# Side-chain changes in a minibinder against RuvC

The target is the bacterial crossover junction endodeoxyribonuclease RuvC.

Target sequence: MRILGIDPGSNCTGYGIVEESGSSLKAVCWGGIRNPAKASFPDRLKRIHDELLGVIQKHQPDGAAVEDLFFAVNVKSALKLGQTRGAILLTLANANLEIGEYSPLEIKQAVAGYGRAEKSQVQSMVKTLLSLKEDPEPLDASDALAVAICHIHSSALKTRIAGSRK

Starting binder, 64 residues: DREPLRALLEFMRRHRPSPRSRRVLIEFYREVVRGAGGRDPSEEQLFFFERLLDSLWAAVERQQ

Predicted starting complex, target first:
Amino acid sequence: MRILGIDPGSNCTGYGIVEESGSSLKAVCWGGIRNPAKASFPDRLKRIHDELLGVIQKHQPDGAAVEDLFFAVNVKSALKLGQTRGAILLTLANANLEIGEYSPLEIKQAVAGYGRAEKSQVQSMVKTLLSLKEDPEPLDASDALAVAICHIHSSALKTRIAGSRK
Amino acid sequence: DREPLRALLEFMRRHRPSPRSRRVLIEFYREVVRGAGGRDPSEEQLFFFERLLDSLWAAVERQQ
């Protein structure tokens, strides 16, 4: 199972693809979609869309997972992040990918074992689980890989619950 | 902090996956969760931790 994880951000959107084979996890690719500070917001959304579509076409993931963010200190930042997530969700839906959405607490629980894990602990787990020699660049890509791992583990839980209902 | 992860990986390098070694790590996890929140881990938390154990042992084997 190959899952595209996404960490939305208007300045930098992280992406990463994780493939599960048995108990083994492998990073297929990862990166960041950085927007110039002076780019218009519609152009930022277009760049994110275009680059994600390219990643999808190249790597053919089976599904996608996106970090879900409800709380922001600043209303304008929350609106722009929401619009960015909306564009990403539209890109994924147009590609006919099954989409999982996960809170930061869910991601931390699935990747680090508890929902109050520090960001650095999650990043260390990602590096270890994927047998990476160095932290992914940019760090937003590490966060995106964590989202993909969360979806893989959450999908396994759904399968176990369905099987045990008999 | 990274110290619990290093201890876990060191244990995994020295012990192959088995019902006994898994029980040791699950009891360790129960103690960590109880220490942090005063409650046993939920069934969902235990499921995710067992998935982490499987993935971590696979990763340790690739490095050896």

All structures and binding outcomes here were computed, and none was measured experimentally.

## Design 1: E44I/R51G

In the starting binder, the initial baseline, Glu44 of helix 3 lay against the target's Leu157. Nearby Arg51 formed a salt bridge with target Glu20 and rested on His153 and Ala156. The predicted effect of E44I/R51G on binding was negative.

Ile44 only grazed Leu157, and Gly51 hardly reached His153. Losing arginine's charge and reach, along with glycine's poor fit in helices, probably outweighed a new hydrogen bond from binder Ser55 to His153.

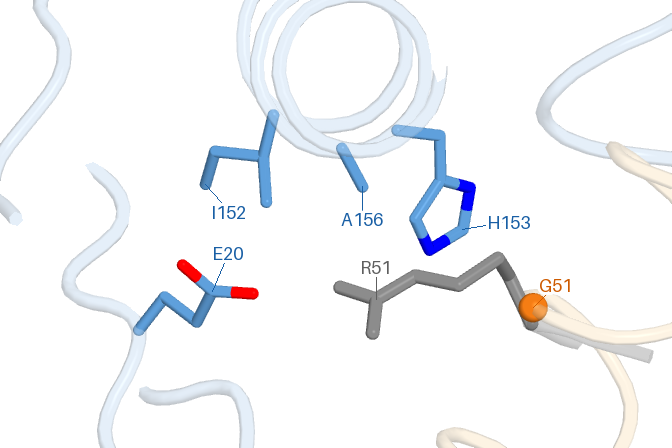
R51G near Glu20, His153 and Ala156, with the old side chain gray, the new one orange and target residues blue. Only one of the repeated predictions is pictured each time, with dashes for its possible hydrogen bonds; the discussion ignores those that don't recur across predictions.

## Design 2: L5A/A58R

Binder Leu5, in helix 1, touched target Ser124 and Met125, while Ala58, in helix 3, touched target Ser23. Relative to the baseline, L5A/A58R greatly weakened the predicted association.

No reliable binding arrangement emerged. Alanine may have been too short to cover Met125, or arginine too bulky beside Ser23.

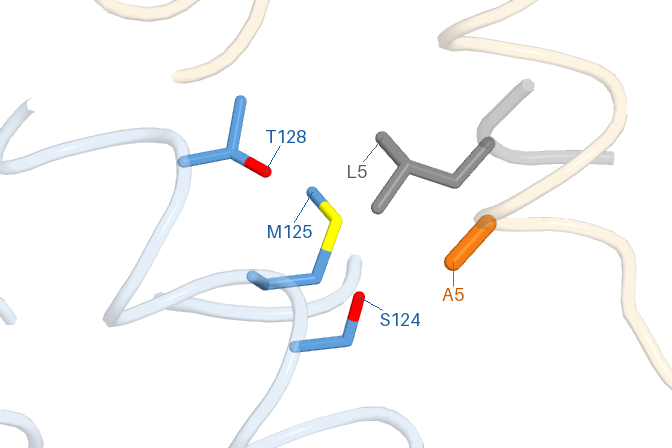
L5A beside target Ser124, Met125 and Thr128.

## Design 3: E44G/L56M/A58V

Along binder helix 3, Glu44 met the target's Leu157, Leu56 covered its Met125, Thr128 and Leu129, and Ala58 met its Ser23. E44G/L56M/A58V likely made a poorer binder than the baseline.

Val58 added target Ser24, but Gly44 scarcely touched Leu157, Met56 kept only Met125, and binder Leu9 left Thr128. Thinner hydrophobic packing was a plausible cause.

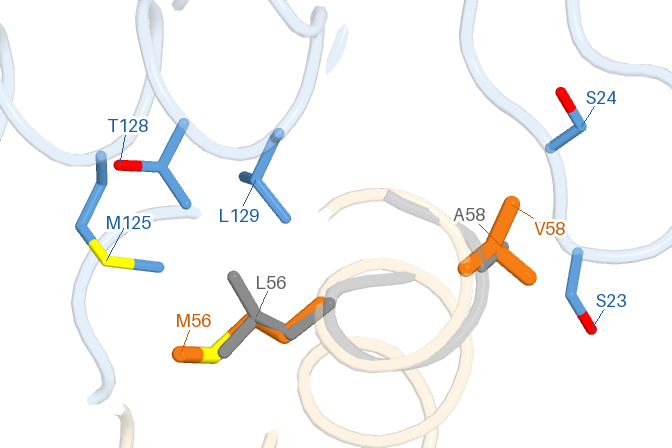
L56M and A58V with target Ser23, Ser24, Met125, Thr128 and Leu129.

## Design 4: Q45F/F47L/L52P

Binder Gln45 touched target Gln109, and Phe47 lay across target Ala156, Leu157 and Arg160. Binder Leu52 sat among the target's Val111, Ala112, Leu129 and His153. With Q45F/F47L/L52P, the binder was expected to grip far more loosely.

The complex could not be modelled with confidence. Proline was my main suspect, since it lacks the backbone NH needed in the middle of a helix, though the other changes could have contributed.

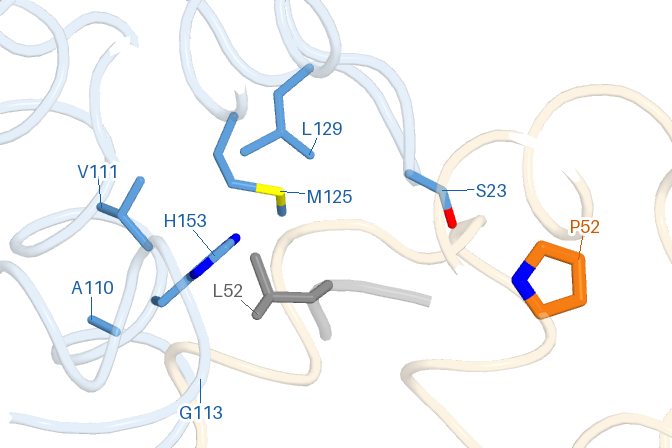
L52P, laid onto the baseline's pose, near target Val111, Met125, Leu129 and His153.

## Design 5: R2N/L5V/A59G

Binder Arg2, in the opening loop, had no lasting target contact. Leu5 touched target Ser124 and Met125, and Ala59 brushed target Thr128, Leu129 and Ser131. The R2N/L5V/A59G complex was predicted to hold less tightly than the baseline's.

Asn2 stayed unengaged, and Val5 met target Gln121 and Met125. The Gly59 backbone hydrogen-bonded to Ser131, while binder Arg62 and Gln63 gained contacts nearby. These contacts did not explain the decline, although glycine may have loosened helix 3.

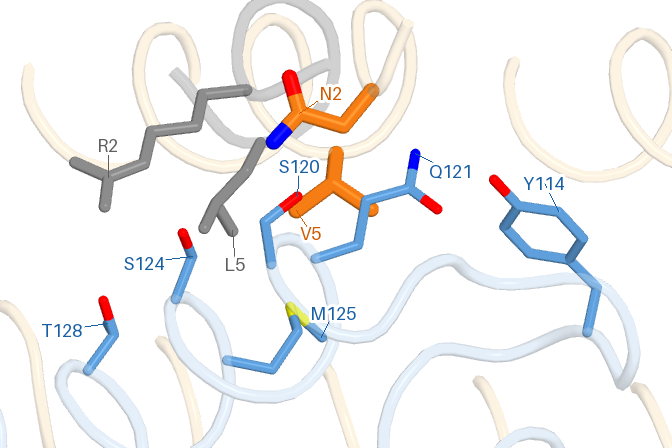
L5V and R2N with target Gln121, Ser124 and Met125.

## Design 6: L52V/A58Y

Binder Leu52 occupied the patch formed by target Val111, Ala112, Leu129 and His153, and Ala58 touched target Ser23. After L52V/A58Y, the binder was predicted to bind more loosely.

Val52 only skimmed the patch, suggesting that it was too short. Tyr58 reached target Ser23 and Ser24, but binder Arg62 lost its hydrogen bond to the target's Leu25 backbone.

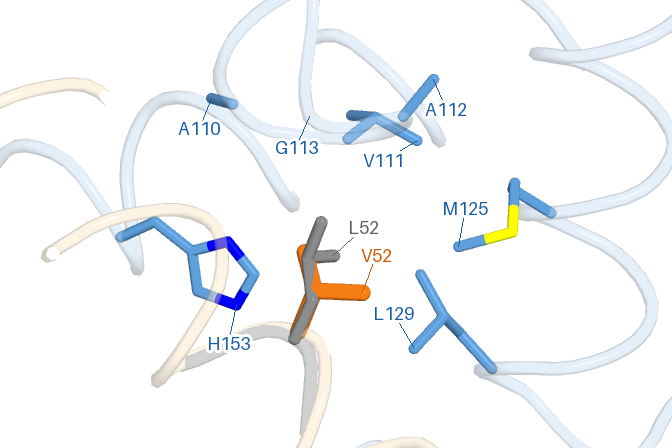
L52V among target Val111, Ala112, Leu129 and His153.

## Design 7: L9N/F48A/A58L

Binder Leu9 rested on target Thr128 and Ala58 on target Ser23, while Phe48 spanned the target's Ala110, His153, Ser154 and Leu157. The computed effect of L9N/F48A/A58L on binding was strongly negative.

The binder found no dependable placement. Alanine probably left the surface under Phe48 uncovered, and polar Asn9 may also have disturbed hydrophobic packing.

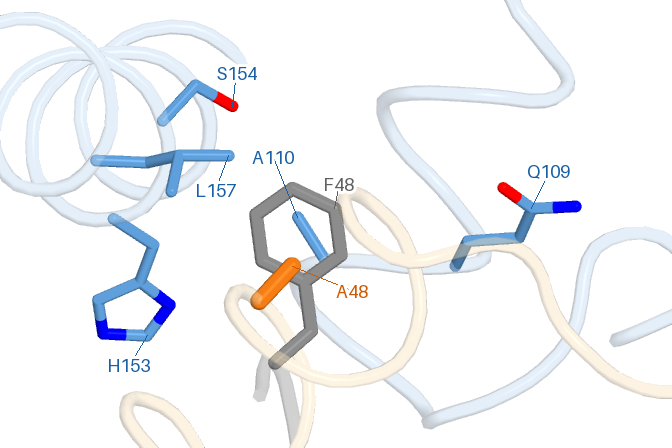
F48A facing target Ala110, His153, Ser154 and Leu157.

## Design 8: D1S/L52W/L56F

The backbone of binder Asp1 hydrogen-bonded to target Gln121. Leu52 filled the target's Val111 patch, and Leu56 covered its Met125, Thr128 and Leu129. Relative to the baseline, D1S/L52W/L56F weakened the modelled association.

Ser1 disengaged, while Phe56 kept leucine's partners. Trp52 hydrogen-bonded to the Val111 backbone and reached target Gly113 and Met125, but left Leu129 and His153. Binder helix 1 rearranged its contacts, and binder Tyr29 lost its hydrogen bond to the Gly113 backbone. The larger rings may have crowded the interface.

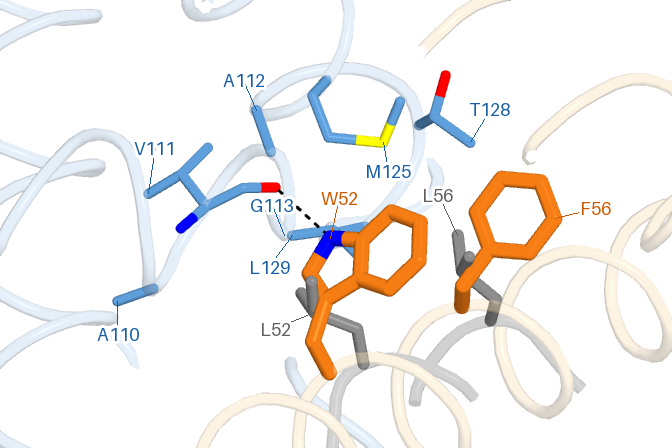
L52W and L56F with target Val111, Gly113, Met125, Thr128 and Leu129.

## Design 9: D1R/R2K/L52F

Binder Asp1 made its backbone bond to target Gln121, Arg2 had no steady partner, and Leu52 sat between target Val111, Ala112, Leu129 and His153. D1R/R2K/L52F was predicted to give a poorer binder than the baseline.

Neither Arg1 nor Lys2 engaged. Like tryptophan, Phe52 traded Leu129 and His153 for target Gly113 and Met125. Binder Phe49 gained Gly113, but Tyr29 again lost its bond there and Leu9 left target Thr128. The repetition suggested that rings fitted position 52 poorly, though both designs also changed Asp1.

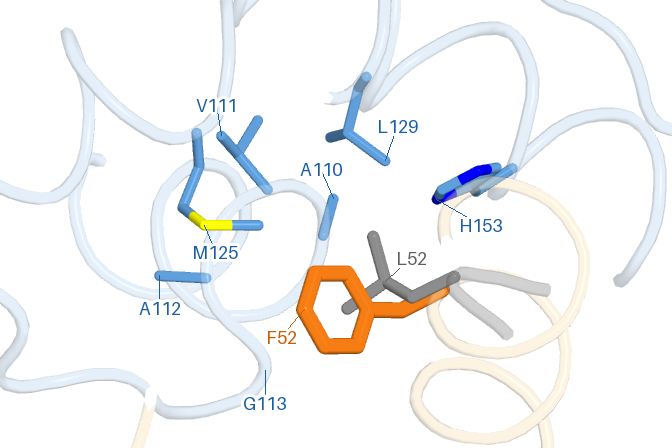
L52F near target Val111, Gly113, Met125, Leu129 and His153.

## Design 10: F47M/D54P

Binder Phe47 covered target Ala156, Leu157 and Arg160, whereas Asp54 only brushed target Ser23. With F47M/D54P, the binder was expected to grip about as tightly as the baseline, which stayed in place.

Met47 touched target Leu157 and Ile161, apparently an adequate hydrophobic substitute. Pro54 still brushed Ser23, binder Ser55 gained a hydrogen bond to target His153, and binder Glu44 left Leu157. The contacts did not explain why a proline within the helix was tolerated.

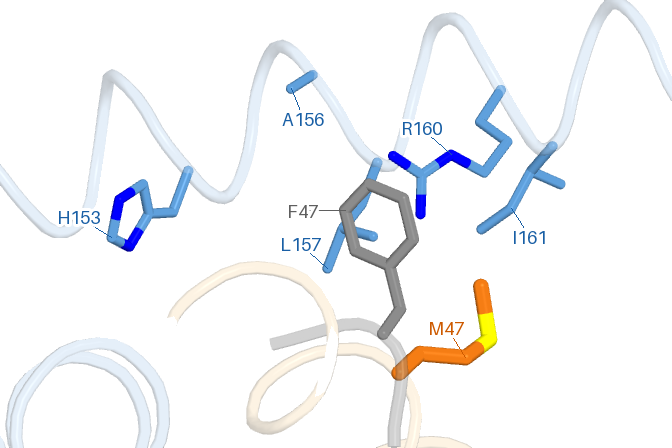
F47M alongside target Ala156, Leu157, Arg160 and Ile161.

## Design 11: D1Y/E44D/A58M

Binder Asp1, Glu44 and Ala58 contacted the target's Gln121, Leu157 and Ser23, respectively. The D1Y/E44D/A58M complex was modelled as less tightly bound than the baseline's.

Tyr1 lost its partner, while Asp44 and Met58 kept theirs. Elsewhere, binder Phe48 left target Ala110 and Leu52 left target His153, so helix 3 may have seated less well.

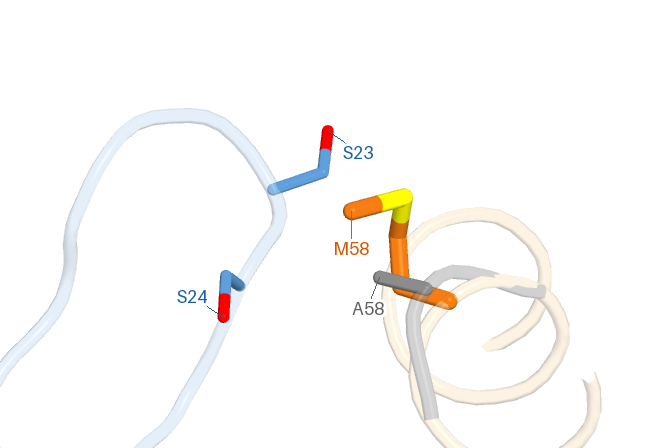
A58M next to target Ser23 and Ser24.

## Design 12: F48K/S55D/A58V

Binder Phe48 lay on target Ala110, His153, Ser154 and Leu157. Ser55 touched target Leu25 and hydrogen-bonded to the backbone of Ser23, which Ala58 also touched. After F48K/S55D/A58V, predicted binding was much looser.

No trustworthy complex resulted. Lys48 and Asp55 both brought charges into closely packed positions, where shedding water was probably costly.

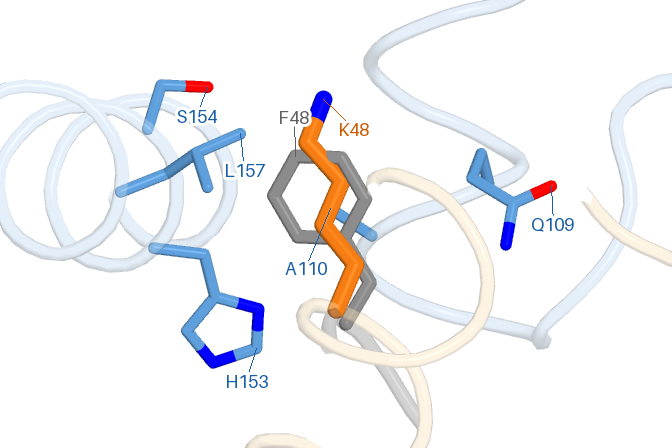
F48K facing target Ala110, His153, Ser154 and Leu157.

## Design 13: F47M/L52D

Binder Phe47 rested on target Ala156, Leu157 and Arg160, and Leu52 on the largely nonpolar patch around target Val111 and Leu129. F47M/L52D had a strongly negative predicted effect on binding.

The binder's position became uncertain. Because F47M was tolerated in design 10, the likelier cause was Asp52, which offered a carboxylate to hydrophobic neighbours.

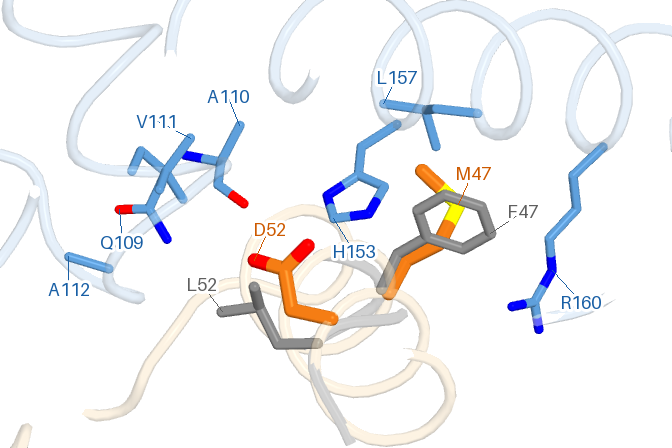
L52D and F47M, laid onto the baseline's pose, near target Val111, Ala112, His153, Leu157 and Arg160.

## Design 14: Y29F/F48M/L56N

Tyr29, in binder helix 2, touched target Gly113 and hydrogen-bonded to its backbone. Phe48 spanned target Ala110, His153, Ser154 and Leu157, and Leu56 covered target Met125, Thr128 and Leu129. Relative to the baseline, Y29F/F48M/L56N sharply weakened the computed association.

There was no convincing bound structure. Phe29 lacked the hydrogen-bonding hydroxyl, Met48 was more flexible, and Asn56 put a polar amide where leucine had packed. Any of these could have mattered.

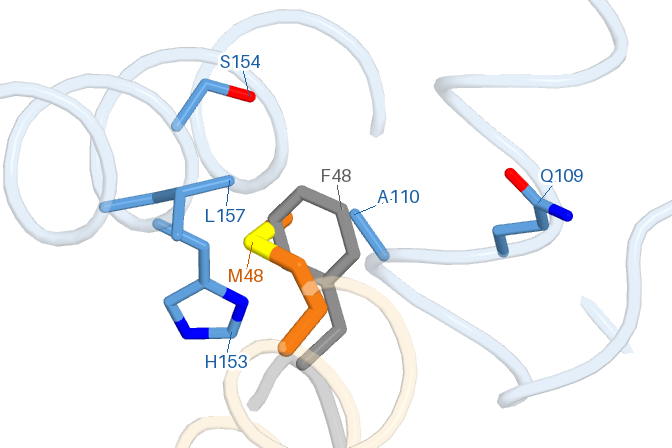
F48M with target Ala110, His153, Ser154 and Leu157.

## Design 15: L5V/R51K/L52Q

Binder Leu5 touched target Ser124 and Met125, Arg51 paired with target Glu20, and Leu52 occupied the target's Val111 patch. L5V/R51K/L52Q likely made a far poorer binder than the baseline.

Its placement on the target was unresolved. Val5 had allowed a bound structure in design 5, and Lys51 kept the positive charge, so I suspected polar Gln52 most.

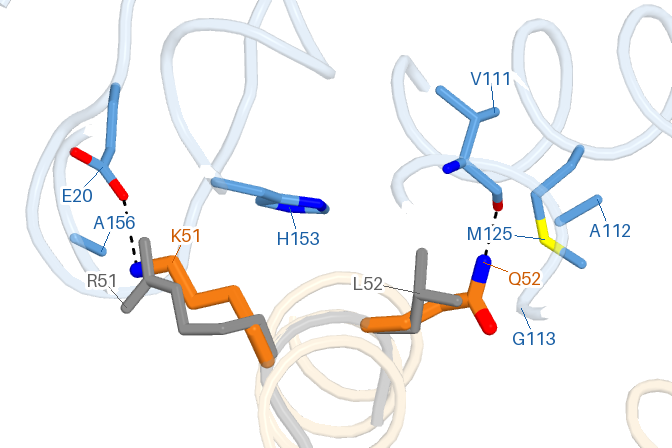
L52Q and R51K near target Glu20, Val111, Ala112 and His153.

## Design 16: E3D/A36D/F48I

Binder Glu3, in the opening loop, and Ala36, in helix 2, had no lasting target contacts. Phe48 covered target Ala110, His153, Ser154 and Leu157. With E3D/A36D/F48I, the binder was expected to grip more tightly, and this design became the baseline.

Asp3 hydrogen-bonded to target Gln121, and Asp36 formed a salt bridge with target Arg116. Ile48 retained Ala110 and Leu157. Binder Pro4 gained target Tyr114 and Leu5 gained target Ala112 and Gln121, while Leu9 left target Thr128. The new polar pairings plausibly helped, with isoleucine preserving enough hydrophobic cover, but no change was tested alone.

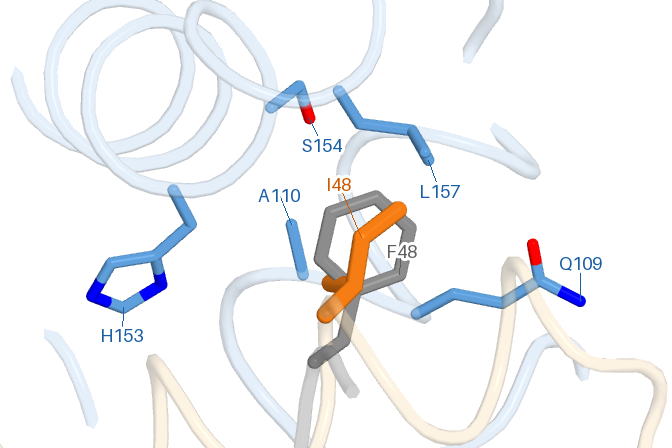
F48I beside target Ala110, His153, Ser154 and Leu157.

## Design 17: L5V/Y29H

In the new baseline, binder Leu5 touched target Ala112, Tyr114, Gln121 and Met125. Tyr29 lay against target Gly113 and hydrogen-bonded to its backbone. The L5V/Y29H complex was predicted to hold more tightly, and both changes were kept.

Val5 retained all but Tyr114, and His29 preserved the hydrogen bond. Binder Leu9, Val32 and Phe49 gained target Met125, Tyr114 and Gly113, respectively, so the smaller side chains may have let their neighbours settle closer. L5V had also appeared in designs 5 and 15, which fared worse, so its value may depend on the accompanying changes.

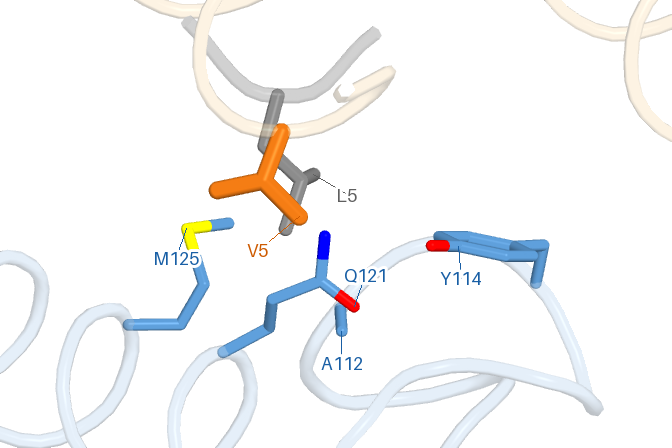
L5V among target Ala112, Tyr114, Gln121 and Met125.

## The resulting binder

Design 17 was the best overall, carrying E3D/L5V/Y29H/A36D/F48I. Its interface was modelled confidently, and its predicted binding was far better than the starting binder's.

Final sequence: DRDPVRALLEFMRRHRPSPRSRRVLIEFHREVVRGDGGRDPSEEQLFIFERLLDSLWAAVERQQ

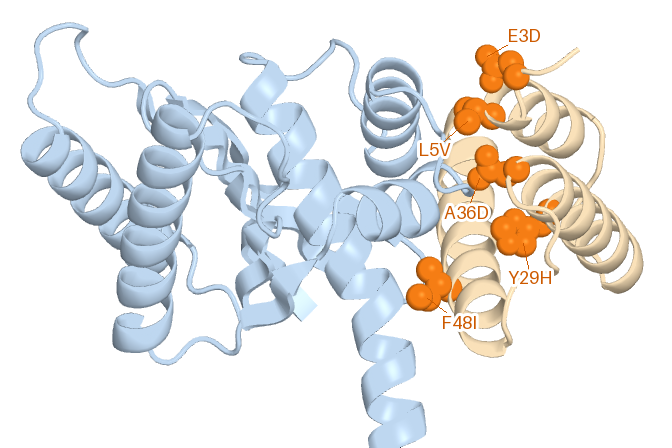
The whole final complex, with the target pale blue, the binder pale orange and side chains that differ from the start as orange spheres.

## What the predictions favored

Binder helix 3 carried the hydrophobic center of the interface. The predictions favored Leu52 against target Val111, Met125, Leu129 and His153, since every design with a shorter, aromatic, polar or proline replacement fared worse. They also favored Leu56 over target Met125 and Leu129, and isoleucine or phenylalanine at 48 against target Ala110 and Leu157. Position 47 accepted phenylalanine or methionine.

Around that center, the best design had Val5 against target Met125, Asp3 bonded to target Gln121, Asp36 paired with target Arg116, and His29 bonded to the target's Gly113 backbone. It kept small Ser55 near target Leu25 and Arg62 hydrogen-bonding to target Ser24 and Ser131. Arg51 still rested on target His153 and Ala156, though without its original salt bridge.

The predictions argued against charges at binder positions 48, 52 and 55, glycine in helix 3, and anything larger than Ala58 beside target Ser23. Since every design combined changes, these preferences remain inferences, best supported at position 52.